User: The target is a drebrin-like protein from a ray-finned fish, possibly just one domain of it, and the binder is a 69-residue minibinder.

Target: MTAIDLDTYSLSLLTAKEDIQNPRSSTNWALFTYDGTSNKLKLSDSGAGGAAELAGKLHSSRPLYGFCRVEAPGSGQPRLVMIIWVGEGVEEPRRTVCAGHIPAIKNFFKEAHVFINAHSPAEVTVENINNIVSKIAPPADRLRRQARVADTKETVGTNYRKTNAAMEMRRVNRESFWARSEVRET

Starting binder: SFVPGETYEEYRERRTQYRHLRRHLRRLMRIKGGLERALKSPNVDLEEVRESLRSAKKLIAKAKKEMGQ

Predicted starting complex, target first:
């Protein structure tokens, strides 16, 4: 079987992906790898040290997928970067098999704003990542709205004590592959 | 704890996975408790609460399975 398995460890994959998308989470990068010689994707590492910390983890001779939240200059909105790393020491036939998995990886991590294929550390320096991210930043018109400080101490939409848990579960369902799969009625 | 034949890197990976899943499980358990209380409240959408509770229970079970519990 050459197909990638995204199901066996799906909750750890999804929870790491959710943390990185969440600006309130201190976790801002995660690293994914195959479980042994299998085609099962698993969470390998995560942290709060940003792109620099992630880049330091990409020196191995195995395929790695890095997902990172990067602050975009001038926009105030972070960018999500996926690094597809096939280190220089990865040999055939594994290299070809992993190349075949990339479409499924891109679909699973479709929230990423940019995908970077990398084979060496020079391709994933913090400077290179920031340069790539700056090219996808929105135009300057968003910068004109950045200084608006919201003075909204008013509570909004919390009159429904009875529905808070259901709303939280809806957020979890949007984040979770399992719940979305169960909701499909076709 | 260490599993026979496991490398240190495999152990650390398992600990990383456990940390993320445990946090998610705690969140789900809190949500489940809120849903259980909502079942006893007047003026709630009971069908929504029941559906949400089923979803929470399924995700809790999967999280425990991935954690090895």
């Amino acid at each position: 079987m050459t197909a990638i398995d995204l199901d066996t460890y799906s909750l750890s994959l999804l929870t790491a992906k959710e943390d990185i998308q969440n600006p309130r989470s201190s976790t801002n990068w995660a690293l994914f790898t195959y479980d042994g010689t299998s085609n099962k994707l698993k969470l390998s590492d995560s942290g709060a040290g940003g792109a620099a910390e992630l880049a330091g983890k990409l020196h191995s001779s195995r395929p790695l997928y890095g997902f990172c939240r990067v602050e975009a200059p001038g926009s105030g909105q972070p960018r999500l970067v996926m690094i597809i790393w096939v280190g220089e020491g990865v040999e055939e036939p594994r290299r070809t098999v992993c190349a075949g998995h990339i479409p499924a990886i891109k679909n699973f991590f479709k929230e990423a704003h940019v995908f970077i294929n990398a084979h060496s550390p020079a391709e994933v320096t913090v400077e290179n990542i920031n340069n790539i991210v700056s090219k996808i930043a929105p135009p300057a018109d968003r910068l004109r709205r950045q200084a608006r400080v919201a003075d909204t101490k008013e509570t909004v939409g919390t009159n429904y004590r009875k529905t808070n848990a259901a709303m939280e579960m809806r957020r979890v369902n949007r984040e979770s592959f399992w719940a979305r799969s169960e909701v499909r009625e076709t | 704890s260490f599993v026979p034949g496991e490398t240190y890197e495999e152990y650390r990976e398992r600990r990383t996975q456990y940390r993320h899943l445990r946090r998610h499980l705690r969140r789900l358990m809190r949500i489940k408790g809120g849903l259980e209380r909502a079942l006893k409240s007047p003026n709630v959408d009971l069908e929504e609460v029941r559906e949400s509770l089923r979803s929470a229970k399924k995700l809790i079970a999967k999280a425990k399975k991935e954690m090895g519990q």

What does the site look like?

Expert: It spans a helix near the target's N terminus, a strand around Leu43, a helix around Met169, and nearby loops. The binder meets it with two helices. Every structure and binding outcome here comes from computation, not measurement.

User: Would you tag the variant with E13M, Q17G and L21N as better, worse or a tie?

Expert: Far worse, by prediction. Binder Glu13 forms salt bridges with target Lys42 and Arg62, binder Gln17 hydrogen-bonds to the backbone of target Leu43, and binder Leu21 rests against target Leu11 and Ser12. The variant cannot be placed with confidence. Lost charge, lost nonpolar surface and a helix-loosening glycine could all contribute.

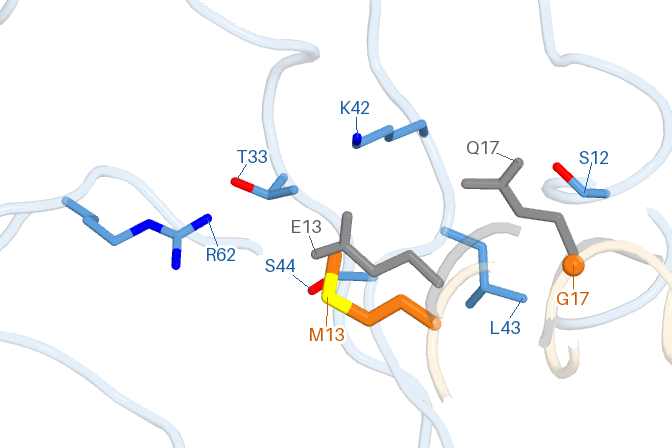
E13M and Q17G near target Lys42, Leu43 and Arg62, with old side chains gray, new ones orange and target residues blue. Each close-up shows one of several predicted models, with close polar atoms joined by dashes; the text counts only contacts that most of the models share.

User: Is the H20N variant predicted to be the better binder?

Expert: No, it is predicted to be far worse. Binder His20 lies against target Ala16 and Leu43 while hydrogen-bonding to target Asp19 and Ser46. With asparagine, no reliable pose emerges. The smaller amide probably cannot combine packing and hydrogen bonding as the ring does.

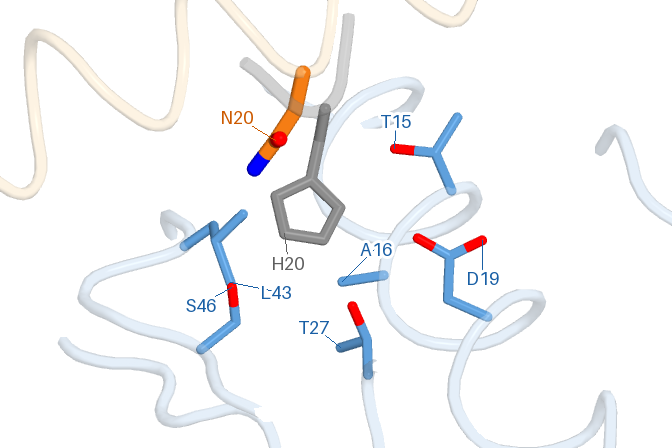
H20N laid onto the earlier design's pose, near target Ala16, Asp19, Leu43 and Ser46.

User: Weaker or stronger with R27H?

Expert: Predicted stronger, so this becomes the parent sequence, the design that further substitutions build on. Binder Arg27 touches target Val172 and pairs with Glu175, but also sits near the target's positive Arg171. His27 makes no lasting contact. Relief of that repulsion may outweigh the lost salt bridge. Binder His20 also settles against target Asp19, while binder Glu13 loses target Arg62.

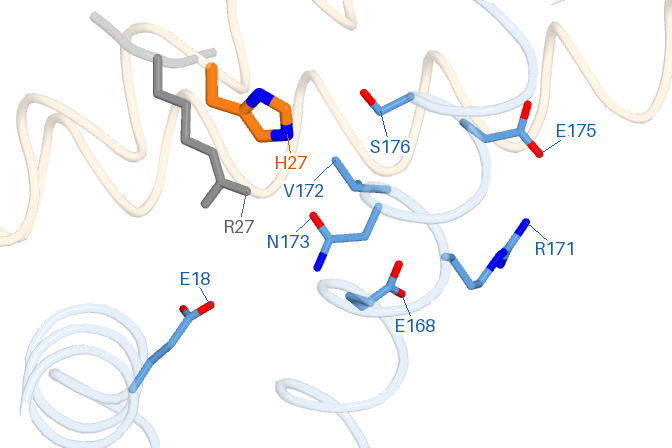
R27H near target Arg171, Val172 and Glu175.

User: Which tag goes on K62N?

Expert: Far worse, in the prediction. Binder Lys62, on the second helix, only grazes target Ser10 and Leu11 in the parent sequence, yet asparagine leaves the pose uncertain. Such light contacts don't explain the drop, though asparagine is shorter, uncharged and less suited to a helix.

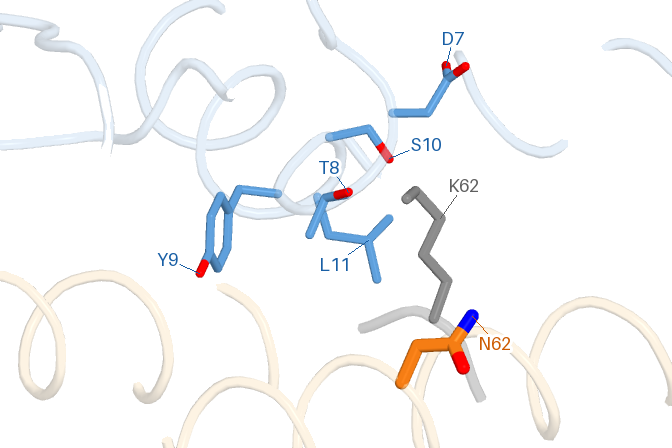
K62N beside target Asp7 through Leu11.

User: Do L21R, V44T and Q69N make a better predicted binder?

Expert: No, a far worse one, with no dependable pose. Binder Leu21 sits against target Leu11, whereas the binder's loop residues Val44 and Gln69 make no regular contact. A charge forced against that leucine is the likeliest cause, but this trial doesn't isolate it.

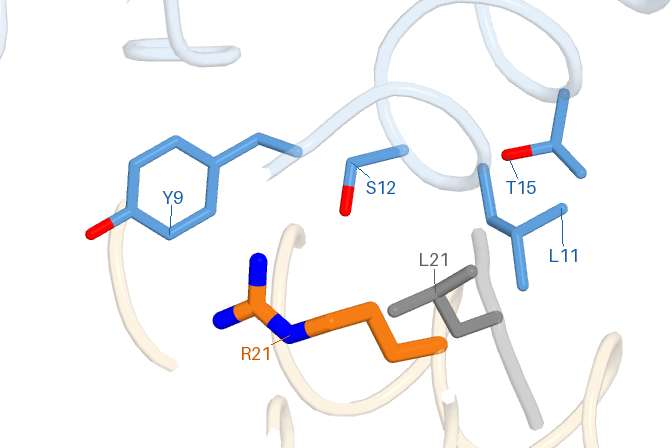
L21R laid onto the earlier design's pose, near target Leu11, Ser12 and Thr15.

User: Weaker or stronger with H27R, A38D and K57E?

Expert: Predicted stronger, and all three enter the parent sequence. None of the replaced residues holds a steady contact. Binder Arg27 regains its salt bridge with target Glu175, and binder Asp38 packs and hydrogen-bonds with target Thr163, while binder Glu57 stays off the interface. Binder Glu13 also recovers target Arg62. Since removing Arg27 helped earlier, its return may not be the source of the gain.

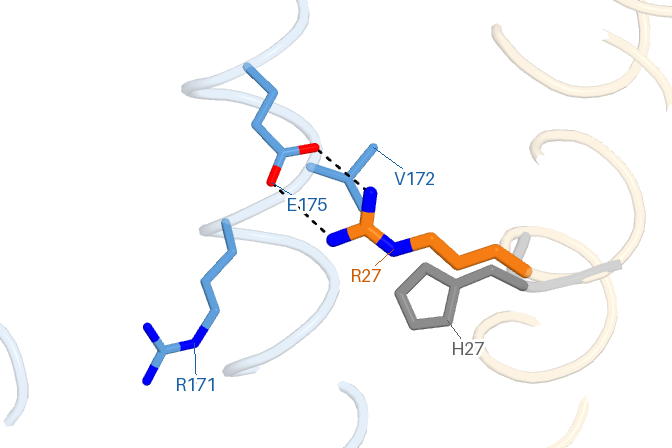
H27R, with the old binder laid onto the new pose, near target Arg171, Val172 and Glu175.

User: Better, worse or a tie for L21I, N43L and E48P?

Expert: Predicted worse. Binder Ile21 keeps leucine's contacts with target Leu11 and Ser12. However, binder Asn43 has a backbone hydrogen bond to target Arg161, and its replacement merely brushes that region. Binder Pro48 gives up glutamate's salt bridge with target Arg170 and may distort the second helix. These losses look more responsible than the isoleucine.

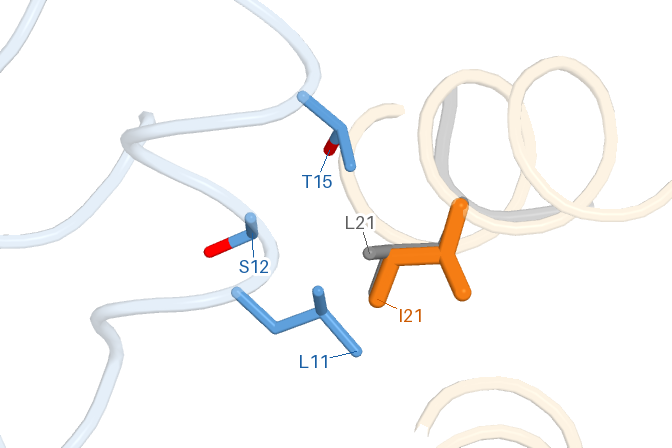
L21I near target Leu11, Ser12 and Thr15.

User: Is binding predicted to improve with E9D, V44I and L59F?

Expert: No, it is predicted to be far worse. Binder Asp9, shorter than glutamate, loses the salt bridge with target Arg62, and binder Ile44 loosens valine's contact with target Thr163. Binder Phe59 presses against target Leu11, Met169, Val172 and Ser176, which leucine only skims. That extra packing may be crowding, or may simply fail to offset the losses.

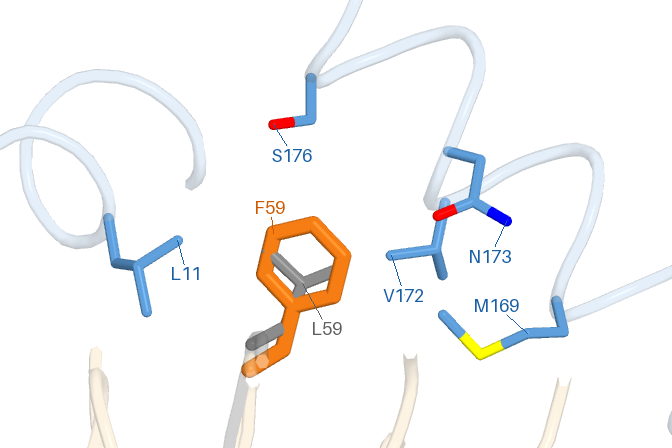
L59F among target Leu11, Met169, Val172, Asn173 and Ser176.

User: Weaker or stronger with T16V, Q17M and R54A?

Expert: Predicted stronger, giving a new parent sequence. Binder Val16 keeps threonine's contacts with target Leu43 and Asp45, with a methyl replacing the hydroxyl. Binder Met17 trades glutamine's hydrogen bond to target Leu43 for packing against target Tyr9 and Ser12. Binder position 54 stays clear of the target. More nonpolar burial is a plausible reason, though no single substitution can take the credit.

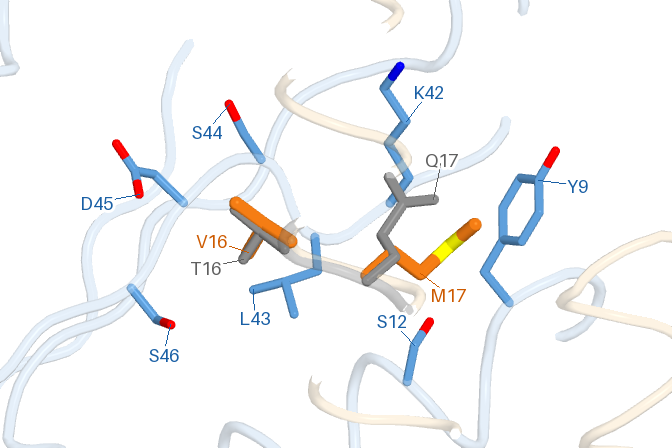
T16V and Q17M near target Tyr9, Ser12, Leu43 and Asp45.

User: How would you tag R12T, D38E and A63Y?

Expert: Far worse, as modelled. Binder Arg12 pairs with target Asp45 and hydrogen-bonds to the backbone of target Ser44, and threonine does neither. Binder Glu38 keeps target Thr163 and reaches Ala165. Binder Tyr63 lies against target Leu11 and Thr15, where alanine hardly touches. Its bulk may disturb the fit, since binder Met17 loses target Tyr9 and binder Glu13 loses target Arg62.

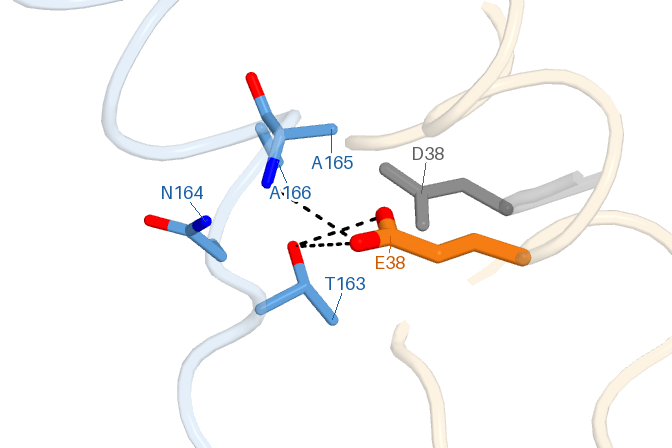
D38E near target Thr163 and Ala165.

User: Is the variant with L28N, E48Y and E66T predicted to bind better?

Expert: No, predicted worse. Binder Glu66 packs along the target's N-terminal segment and hydrogen-bonds to the backbone of Ser10, Leu11 and Ser12, whereas threonine keeps only a contact with Leu11. Binder Tyr48 replaces the salt bridge to target Arg170 with packing and hydrogen bonds there and at Ala166. Binder position 28 is marginal with either residue.

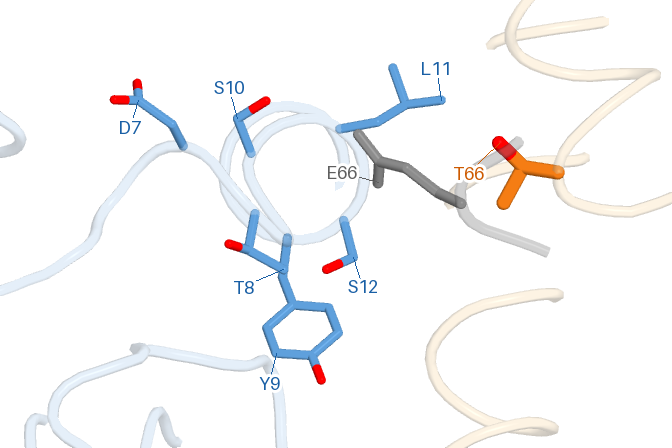
E66T beside target Asp7 through Ser12.

User: Weaker or stronger with E66T alone?

Expert: Predicted far weaker. Binder Thr66 loses glutamate's whole network and touches target Trp178 instead, while binder Glu9 and Glu13 both lose target Arg62. A carboxylate suits the backbone NH groups exposed at the start of a helix, so Glu66 probably caps the target's helix in a way that short, neutral threonine cannot. The other substitutions apparently softened this loss in the previous trial.

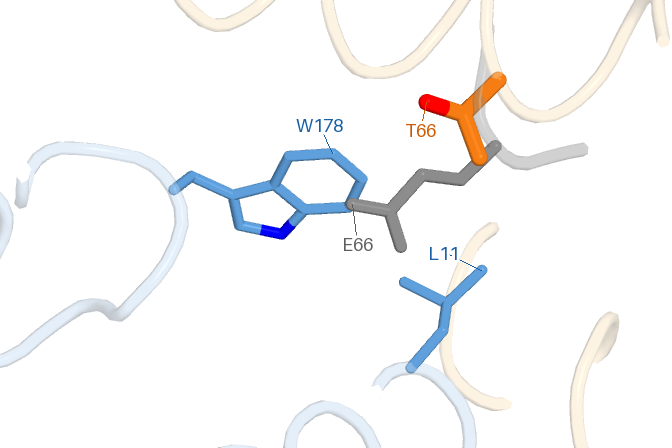
E66T, with the old binder laid onto the new pose, shown with target Leu11 and Trp178.

User: What tag fits R12H, E13Q and A56Y?

Expert: Predicted far worse, and in a different pose. Binder His12 leaves target Asp45 for Glu182, and binder Gln13 loses glutamate's contacts with target Lys42, Ser44 and Arg62. Binder Ala56 nestles against target Met169, but tyrosine ends up at target Glu18 and Asp19. Lost charge pairing and added bulk could each dislodge the binder.

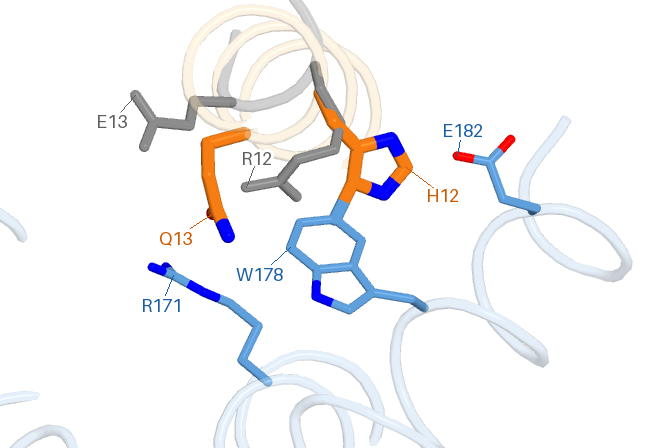
R12H and E13Q, with the old binder laid onto the new pose, near target Arg171, Trp178 and Glu182.

User: Are R12I, I31M and V44L predicted to give a better binder?

Expert: No, predicted comparable, so the parent sequence stays. Binder Ile12 loses arginine's hold on target Ser44 and Asp45, and binder Leu44 leaves target Thr163. Binder Met31 meets target Val172, where isoleucine meets Glu168 and Met169. The pose shifts, and binder His20 gains contacts with target Thr15, which may compensate. Arg12 therefore appears dispensable in at least this setting.

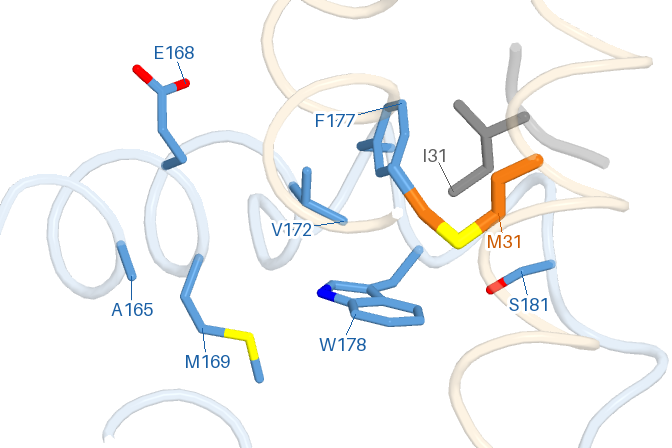
I31M near target Glu168, Met169 and Val172.

User: Weaker or stronger with V16I, H20F and N43D?

Expert: Predicted far weaker. Binder Ile16 keeps valine's contacts, and binder Asp43 adds a salt bridge with target Arg161 while keeping the backbone hydrogen bond. Binder Phe20 packs broadly but cannot make histidine's hydrogen bonds to target Asp19 and Ser46. Leaving those polar groups unpartnered is the likeliest cost, although it isn't isolated here.

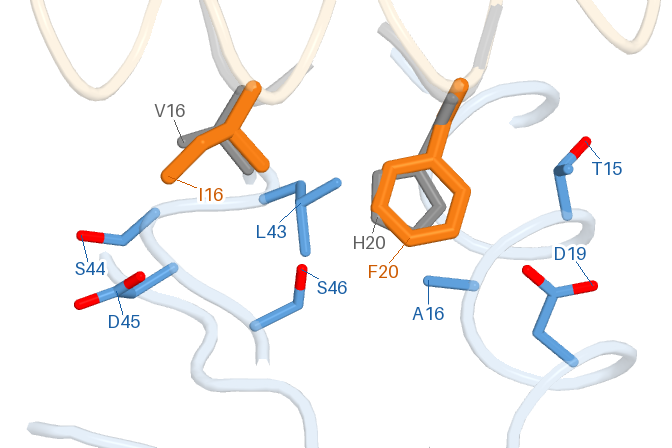
V16I and H20F near target Asp19, Leu43, Asp45 and Ser46.

User: Which design is best overall?

Expert: The one carrying T16V, Q17M, A38D, R54A and K57E, with Arg27 restored. It is predicted to bind far better than the start, through a confidently modelled interface.

Final binder: SFVPGETYEEYRERRVMYRHLRRHLRRLMRIKGGLERDLKSPNVDLEEVRESLASAEKLIAKAKKEMGQ

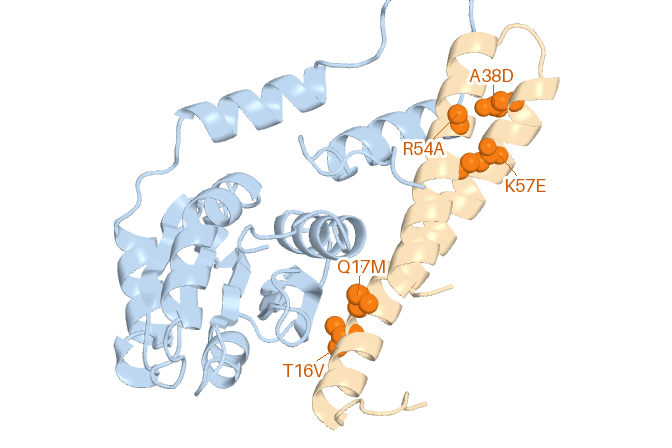
The whole final complex, target pale blue and binder pale orange, with side chains that differ from the start as orange spheres.

User: What does this target want from a binder?

Expert: The predictions most clearly favor keeping three binder residues, each costly to replace on its own. His20 both packs and hydrogen-bonds among target Ala16, Asp19, Leu43 and Ser46. Glu66 grips the backbone of target Ser10 through Ser12, and long, positive Lys62 reaches the loop just before it.

With less certainty, they favor nonpolar side chains at binder positions 16, 17 and 21, facing target Leu43, Tyr9 and Leu11. They also favor glutamates at binder positions 9, 13 and 48 opposite target Arg62, Lys42 and Arg170, and a hydrogen-bonding residue at binder position 38 for target Thr163. Binder positions 12, 27 and 31 look more adaptable.

The predictions argue against asparagine or phenylalanine at binder position 20, asparagine at 62 and threonine at 66. Polar residues at 21, proline at 48 and large aromatics at 56, 59 or 63 are also suspect, though each appears only alongside other substitutions. Extra contact alone does not ensure better predicted binding.